A binder for this site had to cover a broad, greasy stretch of helices, rich in methionine, valine and tryptophan, while accommodating the aspartates and histidines scattered through it. The target was an AhpD family alkylhydroperoxidase from Micrococcales, and the binder was an antibody Fv. All structures and binding outcomes described here were predicted by computer, and none was measured.

Target sequence: MGADLLAIVDIRASQINRCAWCLDMHTADARKAGVEQRKIDLIAAWHEAPALFTEREPAALALTEQVTLLHHEGVTDDVWARVSAVYDEKETVHLLMAIAVINVWNRMNVTARTDLPPEPATAG

Starting design: VH: QVQLVESGGGSVQPGRSLRLSCEASGFTFSENAMHWVRQPPGKGLEWVSSISPLGLETAYADSVKGRFTISRDNARNSLYLQMNSLRLEDTAFYYCAKMDLQFFPLVPAEDYWGQGTLVTVSS VL: QSVLTQPPSASGTPGQRVTISCSGSSSNIIYFGVYWYQQLPGTAPKLLIYRNDKRPSGVPDRFSGSRSGTSASLAISGLRSEDEADYYCAAGEDPHSYAAVFGTGTKVTVL

A model of the two together, with the target as the first chain:
């Protein structure tokens, strides 16, 4: 799983769970992986901005939302079909595990009220 | 009482293979990521490979990628390192370790390390 | 791959305070913190400090750690002859893969 896709998954789960520490880290990871800033800014609204995302990213984002918000409808058949169309079985297991892992970090840092680190230097 | 016991080290010629094993006891093996760390004699520590608690994610140092395979058997509390295409620079003590380097902020870190097993690659 | 750089050696006399630096380009020092290991001759490494400044149970309080930005420091106060060892900083690099990095190592000599 590429670092850019992983950062996008991490950001979306962290937005839903409102984890500031996780968002600070994973937006930095996304920039490091070469994800353009406008794309990062619009991850929360990916449904409305399909032209900014590749073919595989919307499937991962849809799965991320449903796995994070399991109490709603779980993972619906249409989202599962979308994932299955662009990811093979091994890739799907890795994607599910990545979503589970970021959700663990979200829960732990939000519960612990983890402080943001000092702002990194933004050399011009 | 926590124990990590490595085995399978030895002397081999370049290009050959070895398989290291590590037997764990005294902690819940299946709940912990596991690591291989090596140390050439007289030199520093080098992280080699890691495996997630369920075995679904693995990572390798660039120097061993494609040649080494980490695996685990949670039913037997065992960790393995399959080392293929061995090179002179792979000569080192190999440690089996449980390291909490990326652990949760509220839980104290606890590390467990084996005593190491020597792998010597020489012509 | 990330690199954590340490001075190759440090020394002091019994009772002195010795500090060891650790610096690198790893962004994970900021988020996961820095860990310190002591390795006595002929033994496996032992965790001294986790997440910048915390001590595991059984580690004396004369060992302390700190971090500022992407730099970290281990301090040994009240230096003793048994502190003569190699010291390594370490950091996690990724929460998903469990990848890690060790520092280059510092040999501490008690004069």
């Amino acid at each position: 799983m590429g670092a850019d896709l992983l950062a996008i998954v991490d950001i979306r789960a962290s937005q839903i769970n409102r984890c500031a520490w996780c968002l600070d880290m994973h937006t930095a990871d996304a920039r490091k992986a070469g994800v353009e800033q406008r794309k990062i800014d619009l991850i929360a609204a990916w449904h409305e901005a399909p032209a900014l995302f590749t073919e595989r990213e919307p499937a991962a984002l849809a799965l991320t939302e449903q796995v994070t918000l399991l109490h709603h409808e779980g993972v619906t058949d249409d989202v599962w079909a979308r994932v299955s169309a662009v990811y093979d079985e091994k890739e799907t297991v890795h994607l599910l595990m990545a979503i589970a892992v970021i959700n663990v970090w979200n829960r732990m840092n939000v519960t612990a009220r983890t402080d943001l680190p000092p702002e990194p230097a933004t050399a011009g | 009482q926590v124990q990590l016991v490595e085995s399978g080290g030895g002397s081999v010629q370049p290009g050959r293979s070895l398989r290291l094993s590590c037997e764990a006891s005294g902690f819940t093996f299946s709940e912990n990521a596991m690591h291989w760390v090596r140390q050439p004699p007289g030199k520093g520590l080098e992280w080699v490979s890691s495996i997630s608690p369920l075995g679904l994610e693995t990572a390798y140092a660039d120097s061993v990628k494609g040649r080494f395979t980490i695996s685990r058997d949670n039913a037997r509390n065992s960790l393995y390192l399959q080392m293929n295409s061995l090179r002179l620079e792979d000569t080192a003590f190999y440690y089996c370790a449980k390291m909490d380097l990326q652990f949760f902020p509220l839980v104290p870190a606890e590390d467990y390390w084996g005593q190491g097993t020597l792998v010597t690659v020489s012509s | 791959q990330s690199v954590l750089t340490q001075p190759p050696s440090a020394s002091g006399t019994p009772g002195q305070r010795v500090t060891i630096s650790c610096s690198g380009s790893s962004s994970n020092i900021i988020y996961f913190g820095v860990y310190w290991y002591q390795q006595l001759p002929g033994t496996a490494p032992k965790l001294l400090i986790y997440r910048n400044d915390k001590r595991p149970s059984g580690v004396p309080d004369r060992f302390s750690g700190s971090r500022s930005g992407t730099s970290a420091s281990l301090a040994i106060s009240g230096l003793r002859s048994e502190d003569e060892a190699d010291y390594y900083c370490a950091a996690g690099e990724d929460p998903h893969s469990y990848a890690a990095v060790f520092g280059t190592g510092t040999k501490v000599t008690v004069l």

Numbering runs sequentially along each chain. Antibody residues are labelled heavy or light, and unlabelled numbered residues belong to the target. Each variant was built on and compared with the reference, meaning the best design up to that point.

## Heavy L56N + light F32P

Heavy Leu56, in CDR-H2, rested on Val93 and Met97 and made a backbone hydrogen bond to His94. Light Phe32, in CDR-L1, lay against Met25 and Trp105. Swapping them for asparagine and proline gave a variant that ranked worse, and it was dropped. No reliable binding pose emerged. Lost hydrophobic contact is a plausible cause, though neither swap can be blamed alone.

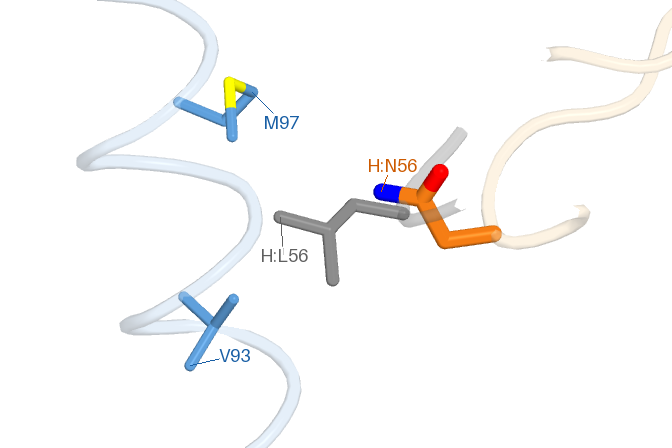
Heavy L56N, with the old side chain in gray, the new one in orange, and the target's Val93 and Met97 in blue. These views use one predicted model apiece and draw its polar contacts as dashes; the text follows the consensus of the predictions, so the two can differ.

## Light H96Y

Light His96, in CDR-L3, touched Leu6, Asp10, Ala98 and Val101, and hydrogen-bonded to Asp10. With tyrosine there, the design ranked worse, so histidine stayed. The complex could not be modelled with confidence, but the longer ring may have been unable to fit this niche while also satisfying the aspartate.

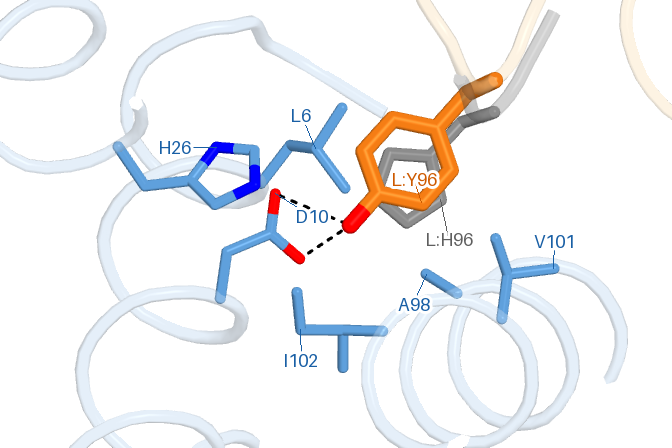
Light H96Y among the target's Leu6, Asp10, His26, Ala98, Val101 and Ile102.

## Heavy L54F

Heavy Leu54, in CDR-H2, only grazed Met97. The phenylalanine variant ranked better and became the reference. Its ring packed against Met97, probably closing a gap that leucine had left. Aromatic rings are good partners for methionine's flexible, polarizable side chain.

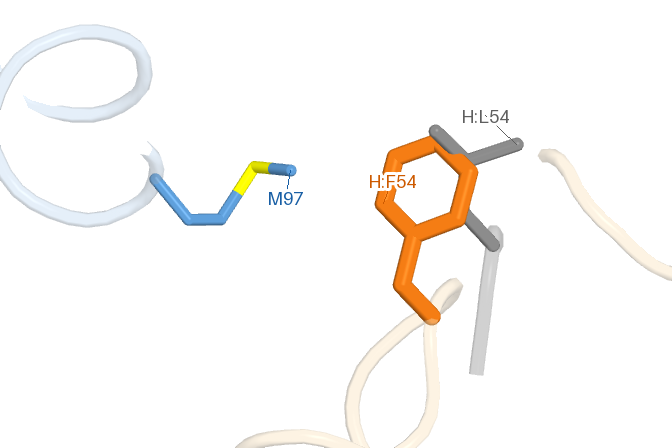
Heavy L54F beside the target's Met97.

## Light Y31V

Light Tyr31, in CDR-L1, lay against Trp21, Asp24, Met25 and Pro117, and hydrogen-bonded to Asp24. Valine in its place ranked far worse and was discarded. The pose was too uncertain to interpret, but a short, nonpolar side chain presumably lacked both the reach and the polar tip that tyrosine had supplied.

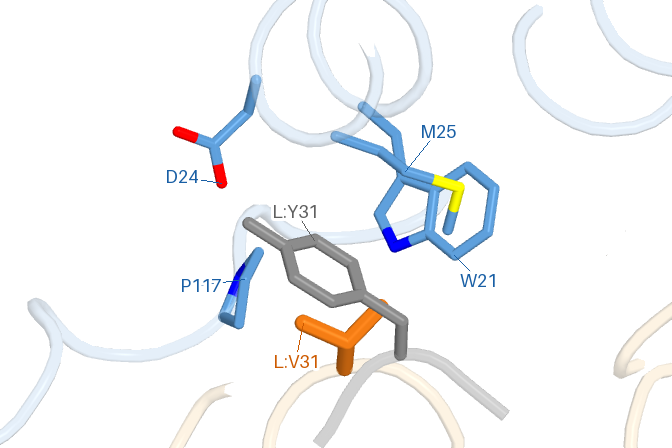
Light Y31V with the target's Trp21, Asp24, Met25 and Pro117.

## Light P95I

In the reference, light Pro95 of CDR-L3 leaned on Trp105. Swapping it for isoleucine produced a design that ranked far better and took over as the reference. Light Ile95 kept the Trp105 contact and also reached His26, Val101 and Ile102. The branched side chain likely filled a largely hydrophobic recess that proline's compact ring had left open.

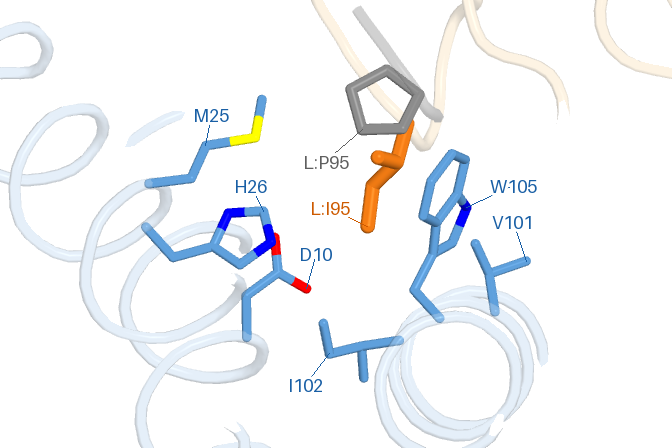
Light P95I amid the target's Asp10, Met25, His26, Val101, Ile102 and Trp105.

## Heavy L56N + heavy Q102M

Heavy Leu56 sat against Val93, His94 and Met97, while heavy Gln102, in CDR-H3, touched Trp105. The combination of asparagine and methionine ranked worse and was set aside. Heavy Met102 still met Trp105. Heavy Asn56 kept the backbone hydrogen bond to His94 and the contact with Met97, but no longer packed against Val93 or His94. That suggests a cost for putting a polar amide on this patch, although the swaps were not tested separately.

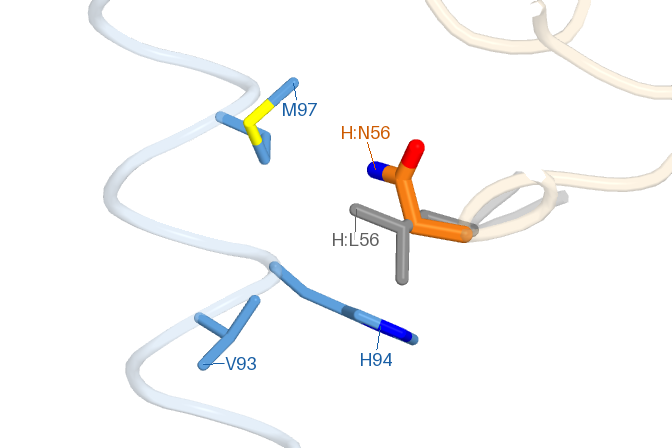
Heavy L56N next to the target's Val93, His94 and Met97.

## Heavy F103T + heavy L106F

Both swaps fell in CDR-H3, where heavy Phe103 brushed Trp105 and heavy Leu106 rested on Ala112. This variant ranked better, and both were carried forward. Heavy Thr103 still only brushed Trp105, and heavy Phe106 rested on Ala112 as leucine had. The contacts neither explain the gain nor show which swap produced it.

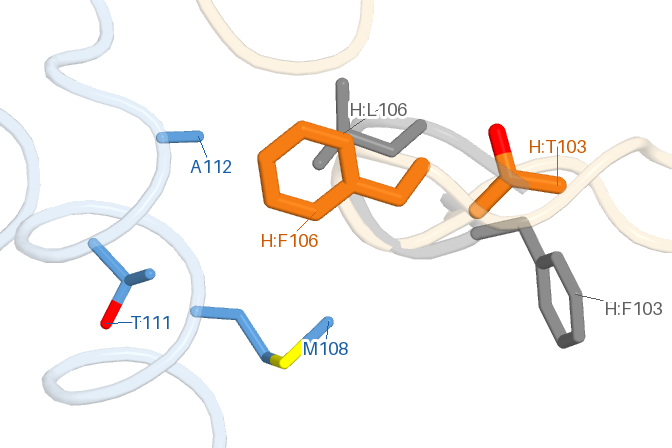
Heavy F103T + heavy L106F, shown with the target's Met108, Thr111 and Ala112.

## Heavy L56F

Here phenylalanine replaced heavy Leu56, which was in contact with Val93, His94 and Met97. The ranking hardly moved, and leucine was retained. The ring touched the same residues, suggesting that this patch accepted either hydrophobic shape and offered no reward for extra bulk.

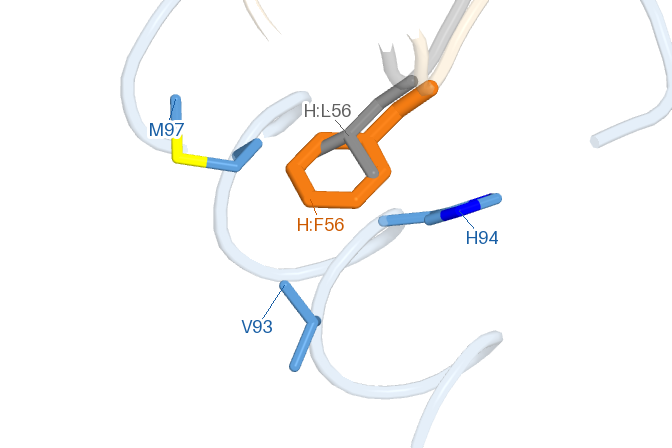
Heavy L56F beside the target's Val93, His94 and Met97.

## Heavy E57G

Heavy Glu57, in CDR-H2, made only glancing contact with Met1 and His94 in the reference. Cutting it back to glycine left the ranking about the same, and the swap was not adopted. Glycine had no consistent partner on the target, so the glutamate had probably been contributing little.

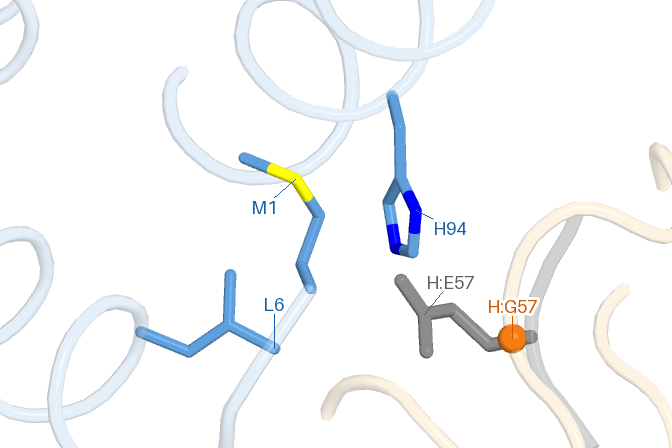
Heavy E57G with the target's Met1, Leu6 and His94.

## Heavy Q102I

Heavy Gln102 lay against Trp105. An isoleucine there ranked about level with the reference, which stayed unchanged. The Trp105 contact survived, while nearby heavy Pro105 lost its packing against Met108 and Asn109. Any benefit from a greasier side chain may have been offset by that loss.

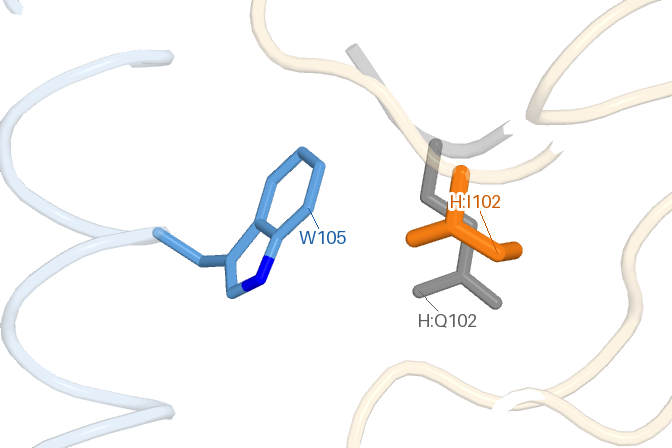
Heavy Q102I alongside the target's Trp105.

## Heavy F106N

Heavy Phe106 covered Ala112. Exchanging it for asparagine made little difference to the ranking, so phenylalanine remained. Heavy Asn106 scarcely reached Ala112, and elsewhere light Ser27 gained a hydrogen bond to Lys32. Either the ring mattered little or the new bond compensated for its removal.

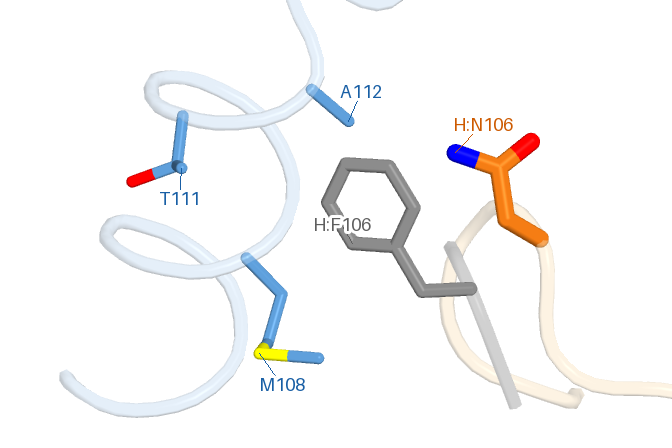
Heavy F106N near the target's Met108, Thr111 and Ala112.

## Light Y31T

Light Tyr31 touched Trp21, Asp24, Met25 and Pro117, with hydrogen bonds to the side chain and backbone of Asp24. The threonine variant ranked worse and was not kept. Light Thr31 held on to Trp21 and Met25 but lost Asp24 and Pro117. Its hydroxyl probably sat too close to the antibody backbone to stand in for tyrosine's.

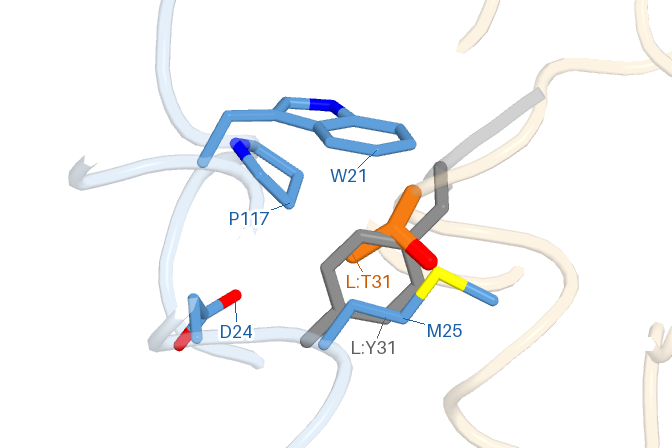
Light Y31T among the target's Trp21, Asp24, Met25 and Pro117.

## Heavy E57D + light Y31K

Heavy Glu57 skimmed Met1 and His94, while light Tyr31 contacted Trp21, Met25 and Pro117 and hydrogen-bonded to Asp24. With aspartate and lysine in their places, the design ranked better and became the new reference.

Heavy Asp57 packed against His94 and hydrogen-bonded to it. Light Lys31 retained only Met25 among tyrosine's partners, but formed a salt bridge with Asp29. Heavy Phe106 also picked up Thr111. Lysine can lay its carbon chain on a hydrophobic neighbour and still reach an acidic group, which may be what valine and threonine lacked. Since both swaps added polar contacts, neither can take sole credit.

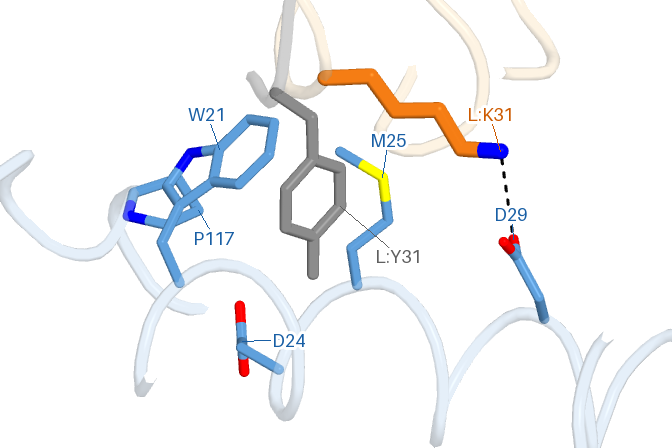
Light Y31K with the target's Trp21, Asp24, Met25, Asp29 and Pro117.

## Heavy F106M + light S26A

Heavy Phe106 now lay on Thr111 and Ala112, and light Ser26, in CDR-L1, just reached Pro120. Methionine and alanine together ranked about the same, and neither was carried forward. Heavy Met106 kept only Ala112, while light Ala26 made no lasting contact. Both positions seemed fairly tolerant of these changes.

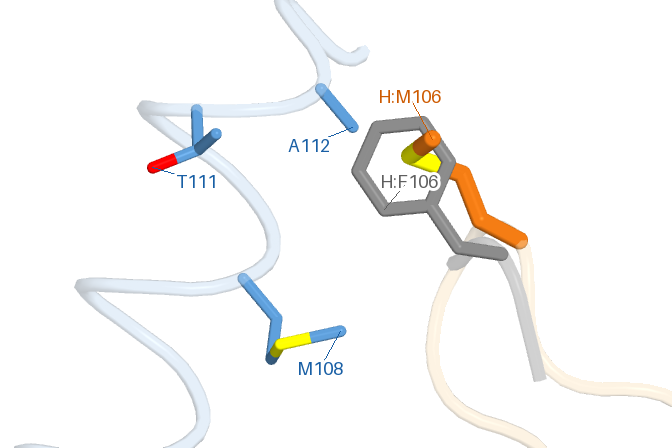
Heavy F106M beside the target's Met108, Thr111 and Ala112.

## Heavy L56R + light S26D

Heavy Leu56 packed against His94 and Met97, and light Ser26 lay at the fringe of Pro120. Introducing arginine and aspartate gave a variant that ranked far worse, leaving the reference in place. Heavy Arg56 touched Val93 and His94 but lost Met97, and light Asp26 found no stable partner. Light Ile30 also lost Pro117, while light Ser27 gained Pro120. The penalty could have come from a charge on the hydrophobic patch, a shift in CDR-L1, or both.

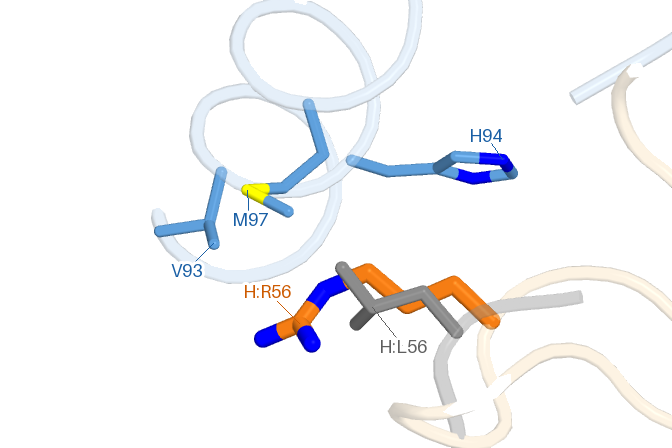
Heavy L56R with the target's Val93, His94 and Met97.

## Heavy P105N

Heavy Pro105, in CDR-H3, nestled against Met108, Asn109 and Ala112. Asparagine ranked worse, so proline stayed. Heavy Asn105 gave up those contacts for a faint touch on Thr114, and heavy Phe106 lost Thr111, although heavy Leu56 regained Val93. Proline probably both supplied a snug nonpolar surface and held the loop in shape.

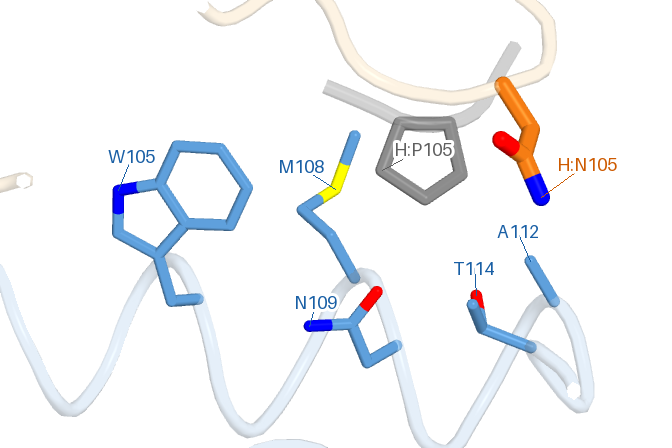
Heavy P105N amid the target's Trp105, Met108, Asn109, Ala112 and Thr114.

## What the predictions favored

The best design combined heavy L54F + E57D + F103T + L106F with light Y31K + P95I. It ranked far better than the starting design, and its interface was predicted with confidence.

Final design: VH: QVQLVESGGGSVQPGRSLRLSCEASGFTFSENAMHWVRQPPGKGLEWVSSISPFGLDTAYADSVKGRFTISRDNARNSLYLQMNSLRLEDTAFYYCAKMDLQTFPFVPAEDYWGQGTLVTVSS VL: QSVLTQPPSASGTPGQRVTISCSGSSSNIIKFGVYWYQQLPGTAPKLLIYRNDKRPSGVPDRFSGSRSGTSASLAISGLRSEDEADYYCAAGEDIHSYAAVFGTGTKVTVL

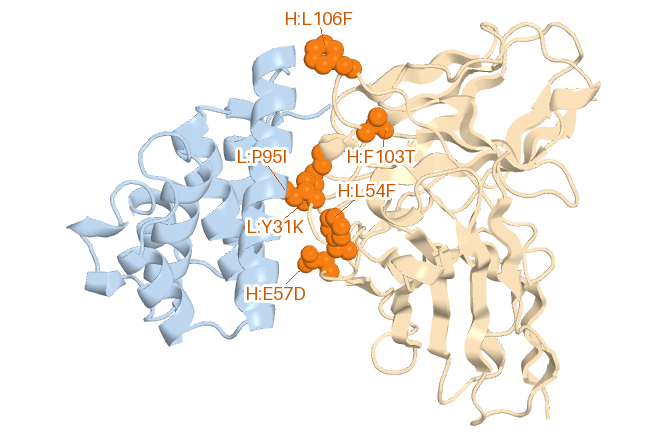
The whole final complex, with the target in pale blue, the antibody in pale orange, and side chains that differ from the start as orange spheres.

The predictions favored well-fitted hydrophobic side chains across the helices. The clearest cases were light Ile95, reaching Val101, Ile102 and Trp105, and heavy Phe54 on Met97. Heavy position 56 took leucine or phenylalanine about equally well, and heavy position 105 preferred proline to asparagine. Light Phe32 and heavy Phe104 added aromatic packing around Trp105, though neither was tested alone.

Polar side chains were favored where they could reach a partner. Light His96 paired with Asp10, and light position 31 appeared to need a long side chain with a polar tip for Asp24 or Asp29. Heavy Asp57 bonded to His94, but was tested only alongside light Lys31. Heavy positions 57, 102 and 106 tolerated some variation.

The predictions argued against short side chains at light 31, tyrosine at light 96 and asparagine at heavy 105. On the less certain evidence of paired swaps, they also disfavored polar or charged residues at heavy 56, proline at light 32 and aspartate at light 26.